# Nanobody mutations at the interface with Csm2

The target was the CRISPR system Cms protein Csm2, from Bacillota.

Target sequence: MDMKDAKKVVESLNTNKWGNIMLSTNQIRKFLAGVNGIHNRILAYQGAGKMEGDKLPQDIVDEIQYVKIKLIYQSGREKEVKSFMEKADIERIMDDIGDSKKKFIAFNRYIEAIVAYHKYKGGN

Starting nanobody, numbered sequentially along the chain: EVQLVESGGGLVQAGGSLRLFCAASGFLLSDSFTAWLRQAPGKRREWVALIMINGRALYADSVKDRFTISRDNAKNTVSLQMNSLKPEDTAIYFCARDSASDKLLWGQGTQVTVSS

Co-folded model of the target and the binder:
């Protein structure tokens, strides 16, 4: 997952007849906040010396599952969120994180890149 | 105390049917979404079905058209009707719901075993 993958995701998002991206980052705001919150907790665990190697603590693993389920719920309410989940391959990528810190950090970068490129293309 | 208790698991032959139940105490299931997830030995826990506050259901592709999630508000239960079961459906099935502490509340799970 890298900037080229994030660019392709944003380029594949649904657009209206004027070419504007239909997905708003507000529609995935809680998901974005959840991912950022996990990242901040990882940093706090590292700073407190509570993390060894690449293995995430169980409470972080559980929080990743929570964030995923919340996004699934949102996809049932909003078709652009469903489209985002499918095109960004969110479910598969999040499942592949398991308890790996390195995989979570890569995922967080991927999400940040999607948001950055979405704004670059004039999205809300 | 708040808890979820799954029941209805068992051994069933491929092609058979089974109905799982999730009973809640200490809170109303109608106040948030409820999900079914499953975990096969050596595999990651995966979501199966979700029922929204308004009663609309969502399903994972692997179970779509075979499983039906429903909620009984009077009994404060959620159920999962599983038809056309396959050996691949063998797993511990958990119900889960959103909690006030930004976590899923989980039950202990119920074993489903589908023999070929």
């Amino acid at each position: 997952m890298d900037m080229k993958d994030a660019k392709k995701v944003v380029e594949s998002l649904n657009t209206n007849k004027w070419g504007n991206i239909m997905l708003s980052t507000n529609q995935i705001r809680k998901f974005l906040a959840g991912v950022n919150g996990i990242h901040n907790r990882i940093l706090a665990y590292q700073g407190a010396g509570k993390m060894e190697g690449d293995k995430l603590p169980q409470d972080i693993v559980d929080e990743i599952q929570y964030v995923k389920i919340k996004l699934i719920y949102q996809s049932g309410r909003e078709k652009e969120v469903k489209s985002f989940m499918e095109k960004a391959d969110i479910e598969r990528i999040m499942d592949d994180i398991g308890d790996s810190k390195k995989k979570f950090i890569a995922f967080n970068r991927y999400i940040e890149a999607i948001v950055a490129y979405h704004k670059y293309k004039g999205g809300n | 105390e708040v808890q979820l208790v799954e029941s209805g698991g068992g051994l069933v032959q491929a092609g058979g049917s089974l109905r799982l139940f999730c009973a809640a105490s200490g809170f109303l299931l109608s106040d948030s979404f409820t999900a079914w997830l499953r975990q096969a030995p050596g595999k990651r826990r995966e979501w199966v079905a979700l029922i929204m506050i308004n009663g609309r259901a969502l399903y994972a592709d692997s179970v779509k058209d075979r499983f039906t999630i429903s909620r009984d508000n009077a009994k404060n239960t959620v159920s999962l009707q599983m038809n056309s079961l396959k050996p691949e459906d063998t797993a511990i099935y958990f119900c889960a719901r959103d909690s006030a502490s930004d976590k899923l509340l989980w039950g202990q799970g119920t074993q489903v075993t589908v023999s070929s």

All structures and binding outcomes described here came from prediction, and none was measured.

## The CDRs along the target helix

The first design combined L50→R in CDR2 with K103→Y in CDR3 and was strongly disfavored by the calculation. Binder L50 had rested against target Y73, while K103 only grazed target Y66. The variant could not be placed reliably. A charge beside the Y73 ring may have been costly, but the mutations were not separated.

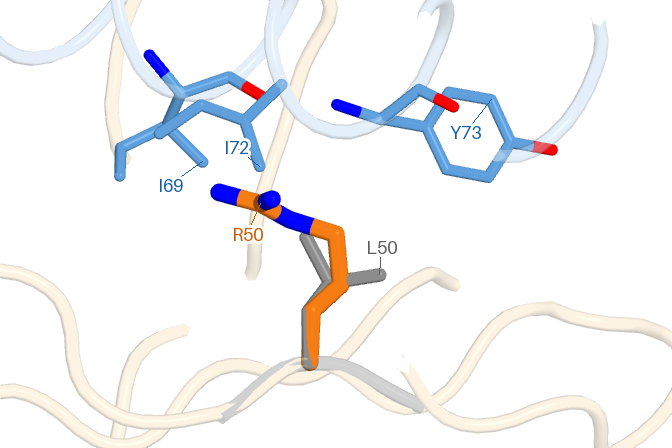
L50→R laid onto the earlier pose near target I69, I72 and Y73, with the old side chain gray, the new one orange and target residues blue. Only one of the repeated predictions is pictured each time, with dashes for its possible hydrogen bonds; the text counts only contacts that most of the models share.

With F33→L in CDR1, the design ranked lower than the starting nanobody. Phenylalanine had spanned target I69, K70 and Y73, whereas leucine missed K70. Binder L50 also shifted from target Y73 to I72, suggesting that the broad ring helped organize the neighboring packing.

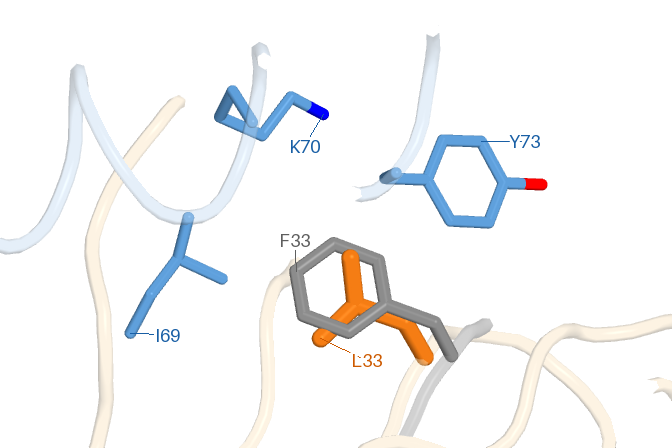
F33→L with target I69, K70 and Y73.

Pairing L58→V in CDR2 with D98→N in CDR3 made binding far less likely, by the model. Binder L58 had covered target I72 and G76, and D98 had formed a hydrogen bond to target Y66 and a salt bridge with K70. The mutations shortened one side chain and neutralized the other, but no dependable pose emerged to show which mattered.

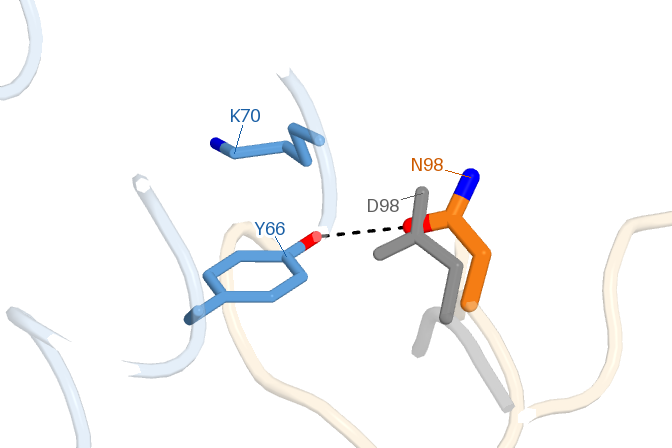
D98→N with target Y66 and K70.

## CDR3 and the surface around target Y66 and K70

The CDR3 mutations S99→G and D102→G were favored by the calculation, and this design became the running best. Position 99 had no consistent contact before or after, and G102 only brushed target Y66, against which aspartate had lain. The contacts did not explain the gain, though glycine may have let the loop settle more easily.

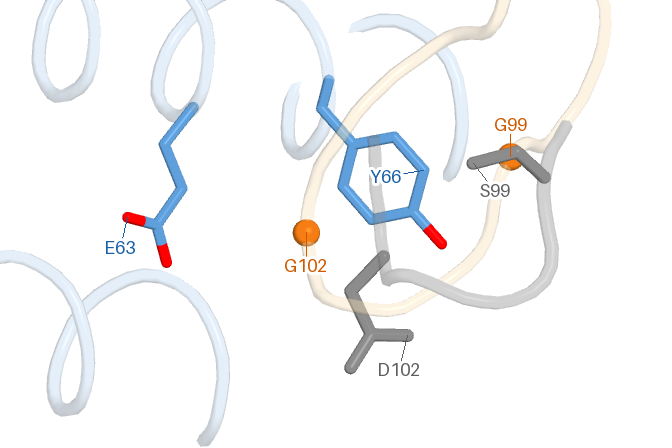
D102→G and S99→G with target E63 and Y66.

On this background, D98→N alone ranked lower. Asparagine kept the hydrogen bond to target Y66 but lost the packing against that ring and the salt bridge with K70. Because the amide is close to aspartate in size, the negative charge was probably what mattered.

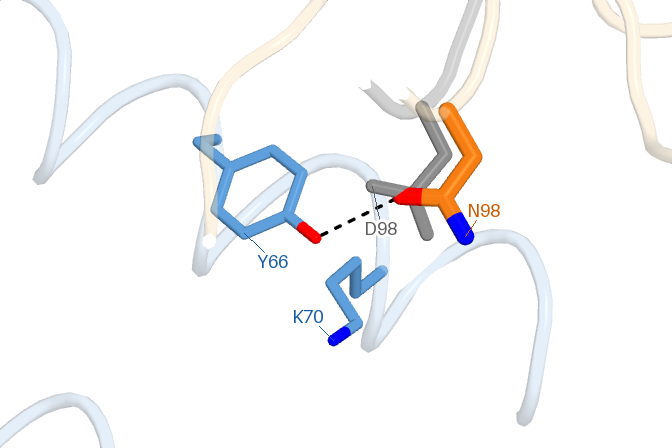
D98→N with target Y66 and K70.

A design carrying F33→L and the CDR2 mutation I53→S was less likely to bind, by the model. Leucine again failed to reach target K70, while serine, like isoleucine, only skimmed target Y73. The earlier single mutation pointed to position 33 as the likelier cause.

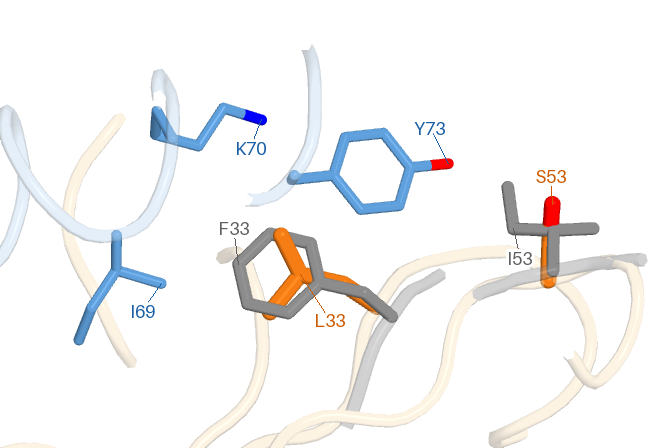
F33→L and I53→S with target I69, K70 and Y73.

F33→R together with L50→I ranked far below the running best, and its binding mode was unresolved. Both original binder residues had bordered target Y73. A charge in place of the ring, or branching closer to the backbone at position 50, could have disturbed this largely nonpolar patch.

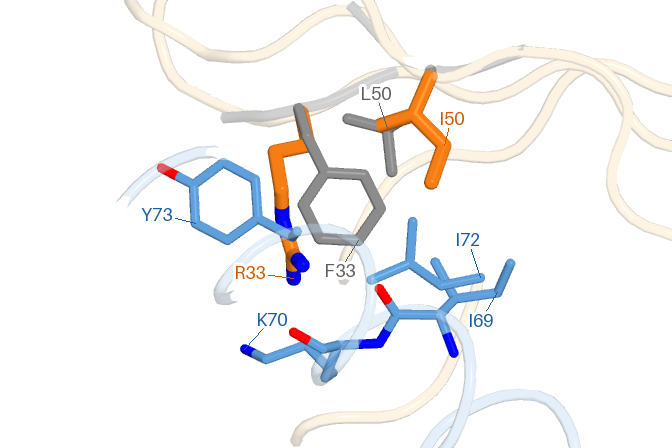
F33→R and L50→I laid onto the earlier pose near target I69, K70, I72 and Y73.

## CDR2, CDR3 and the span from target Y66 to R77

The calculation favored I53→E, which was carried into the running best. Isoleucine had made only marginal contact with target Y73. Glutamate lay against that residue, hydrogen-bonded to it and formed a salt bridge with target R77. A carboxylate appeared well suited to a site offering both a tyrosine hydroxyl and a positive charge.

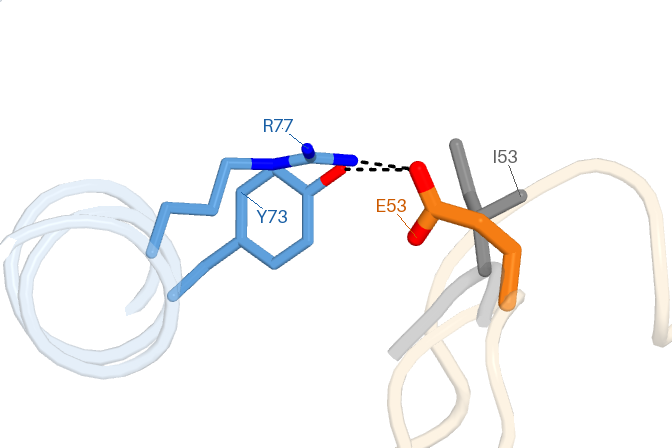
I53→E with target Y73 and R77.

D98→F lowered the ranking. The ring made contact with target Y66, I69 and K70 but could supply neither the hydrogen bond nor the salt bridge of aspartate. Binder F33 also lost target K70, and E53 lost its pairing with R77. Added nonpolar surface apparently did not replace the acid.

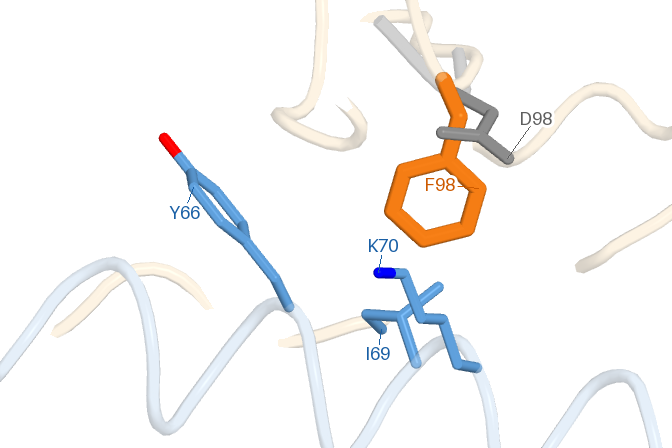
D98→F with target Y66, I69 and K70.

The combination of L58→T and the CDR3 mutation A100→L was disfavored by the calculation. Threonine, shorter and more polar than leucine, left target G76 and scarcely reached I72. Position 100 stayed clear of the target, although binder D98 no longer lay against target Y66. Either mutation could have been responsible.

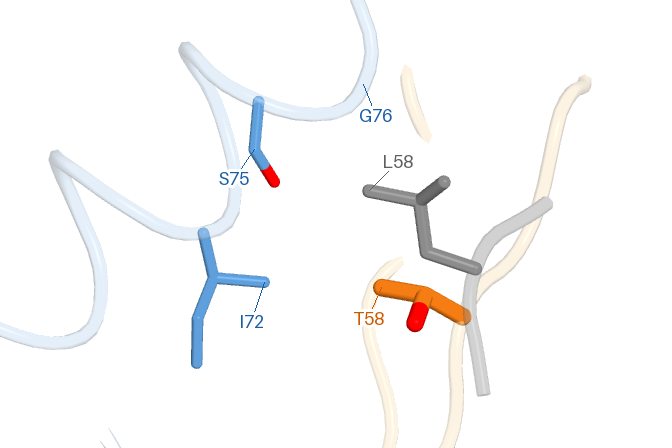
L58→T with target I72, S75 and G76.

L58→V with G102→S left the ranking essentially unchanged, and neither was kept. Valine retained only light contact with target I72 and G76, while serine sat more closely against target Y66 than glycine had. A shorter nonpolar residue at position 58 thus seemed tolerable, unless serine offset a loss.

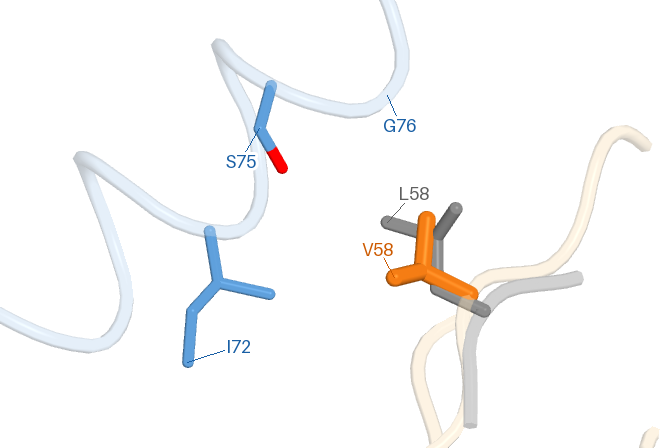
L58→V with target I72, S75 and G76.

By the model, L50→F made the nanobody less likely to bind. Phenylalanine extended the contact from target Y73 to I69 and I72, so contacts alone did not account for the decline. The ring may have crowded a surface already occupied by binder F33 and framework residue W47.

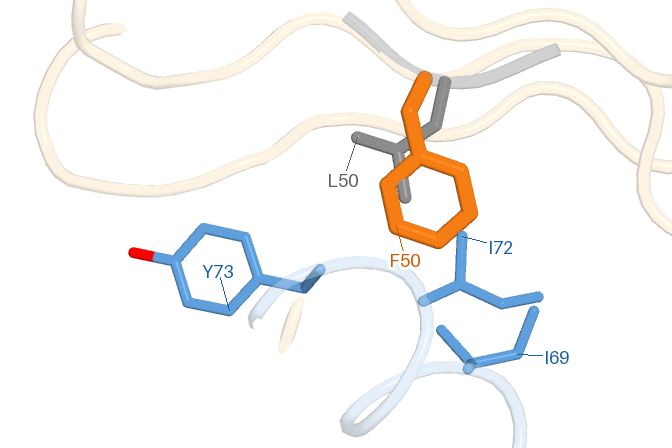
L50→F with target I69, I72 and Y73.

The design with E53→F and G102→V ranked much lower. Phenylalanine gave up the hydrogen bond to target Y73 and the salt bridge with R77, leaving only a glancing contact with Y73. Valine pressed against target E63 and Y66, which glycine had merely brushed. Losing the polar bonds plausibly hurt, but valine may also have constrained CDR3.

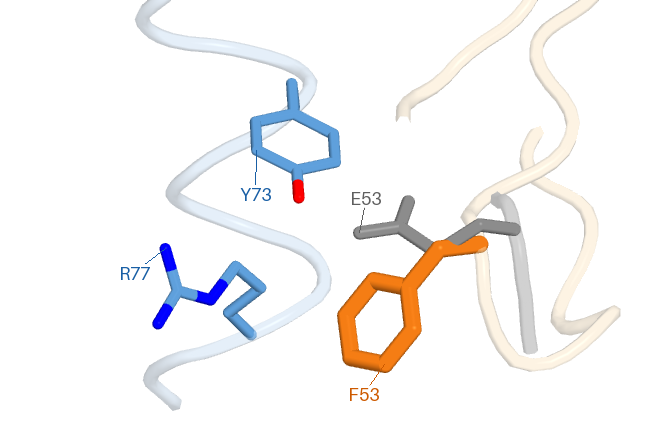
E53→F with target Y73 and R77.

M52→K in CDR2, made with L104→F in CDR3, was heavily disfavored by the calculation. Methionine had lain across target Y73, G76 and R77, whereas lysine lost R77, possibly through charge repulsion. Nearby, binder E53 lost its salt bridge and R56 its hydrogen bond to the target G76 backbone. F104 added target I69 to its contact with Y66, but its own effect was not isolated.

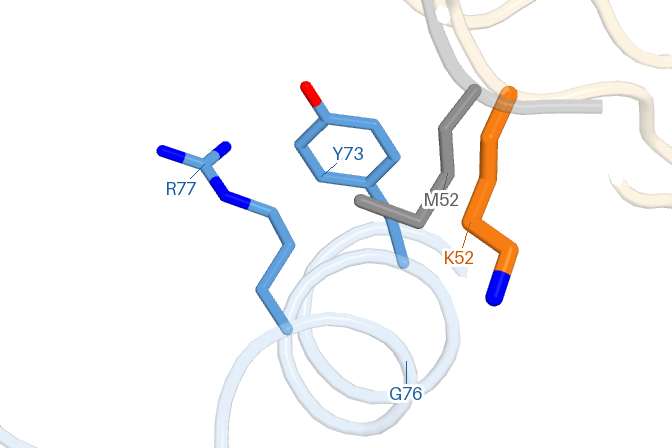
M52→K with target Y73, G76 and R77.

## The CDR2 loop and its neighbors

M52→L with the CDR3 mutation S101→A was more likely to bind, by the model, and both entered the running best. Leucine preserved the contacts with target Y73, G76 and R77, and position 101 had no persistent partner in either form. The contacts left the gain unexplained, although the less flexible leucine may have fitted the same surface at lower cost.

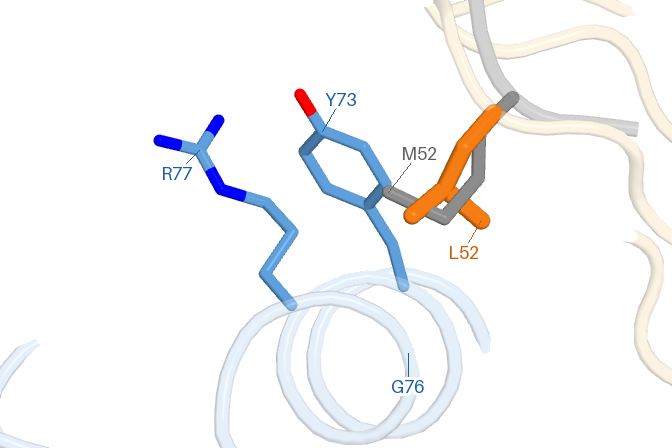
M52→L with target Y73, G76 and R77.

The CDR2 pair N54→D and R56→S ranked about level with the running best and was not retained. Position 54 remained away from the target, and serine lost the hydrogen bond from arginine to the target G76 backbone. The salt bridge between binder E53 and target R77 also disappeared, suggesting that neither bond was indispensable.

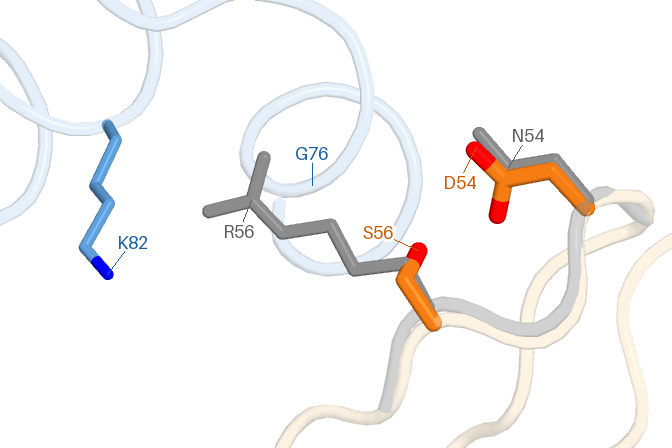
R56→S and N54→D with target G76 and K82.

When F33→L was applied to this running best, the ranking fell sharply. Leucine kept only target Y73, losing both I69 and K70. Binder L50 again moved from target Y73 to I72, and R56 approached the like charge of target K82. These shifts reinforced the inference that the ring supported the surrounding interface.

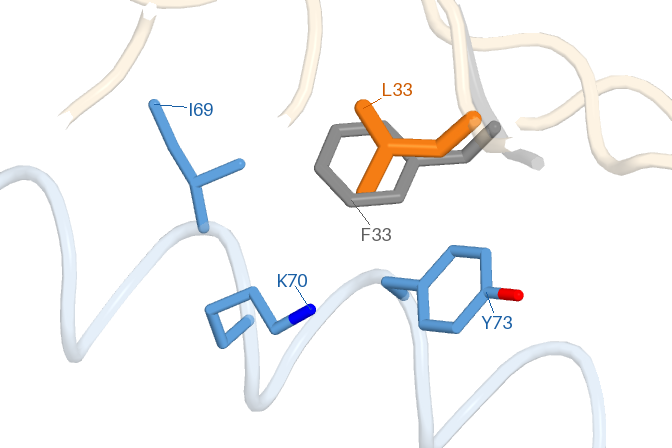
F33→L with target I69, K70 and Y73.

The calculation was largely indifferent to K103→R in CDR3, which was not adopted. Lysine had grazed target Y66, and arginine also came near target D59 and D62 without forming a salt bridge. Binder E53 again lost its pairing with target R77 at no clear cost.

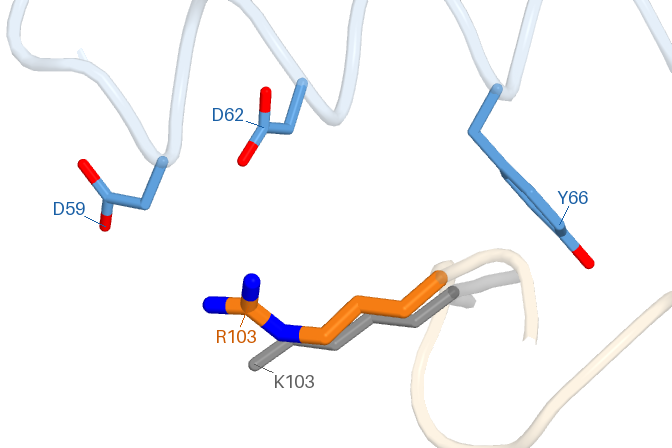
K103→R with target D59, D62 and Y66.

L52→Y ranked below the running best. Tyrosine maintained contact with target Y73, G76 and R77 and added hydrogen bonds to the backbone of Y73 and G76. These contacts did not explain the drop, but the bulk of the ring or partial burial of its hydroxyl may have outweighed the new bonds.

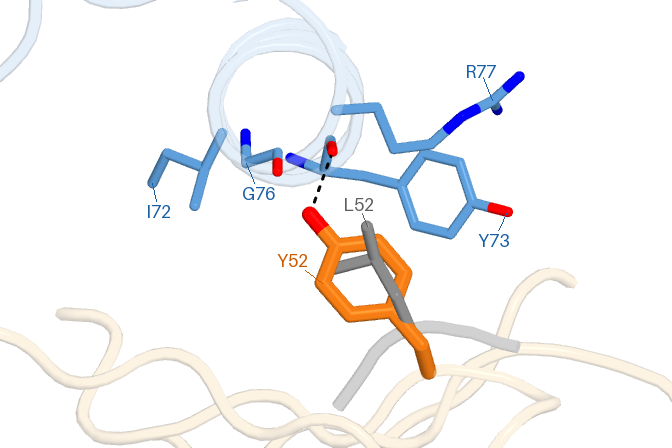
L52→Y with target I72, Y73, G76 and R77.

## The interface as a whole

The best design overall carried M52→L, I53→E, S99→G, S101→A and D102→G. It ranked far higher than the starting nanobody, and its interface was predicted with confidence.

Final sequence: EVQLVESGGGLVQAGGSLRLFCAASGFLLSDSFTAWLRQAPGKRREWVALILENGRALYADSVKDRFTISRDNAKNTVSLQMNSLKPEDTAIYFCARDGAAGKLLWGQGTQVTVSS

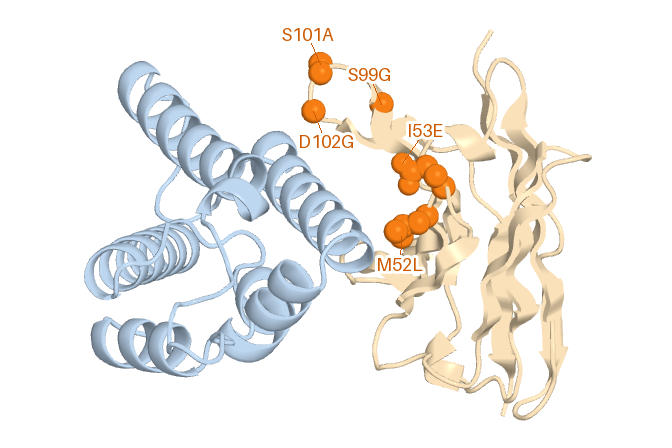
The final complex, with the target pale blue, the binder pale orange and side chains that differ from the start shown as orange spheres.

The predictions favored a binder that covered the target helix from Q65 to R77 with nonpolar side chains and met its basic residues with acids. Binder F33 supplied an aromatic ring over target I69, K70 and Y73, while leucines at positions 50, 52, 58 and 104 covered the surface from Y66 to R77. Acidic D98 suited target Y66 and K70, and E53 suited Y73 and R77, although the R77 salt bridge appeared dispensable. Small residues were favored at CDR3 positions 99, 101 and 102. In the framework, which was never mutated, W47 contacted target I69, I72 and E91, L37 and R45 met target Q65, and R44 paired with target D99.

The calculations argued against shrinking binder F33, removing the charge of D98, or placing aromatic rings at positions 50 and 52. Designs with a positive charge at position 33, 50 or 52 were also strongly disfavored, though each carried a second mutation. Additional contacts did not by themselves make binding more likely in the model.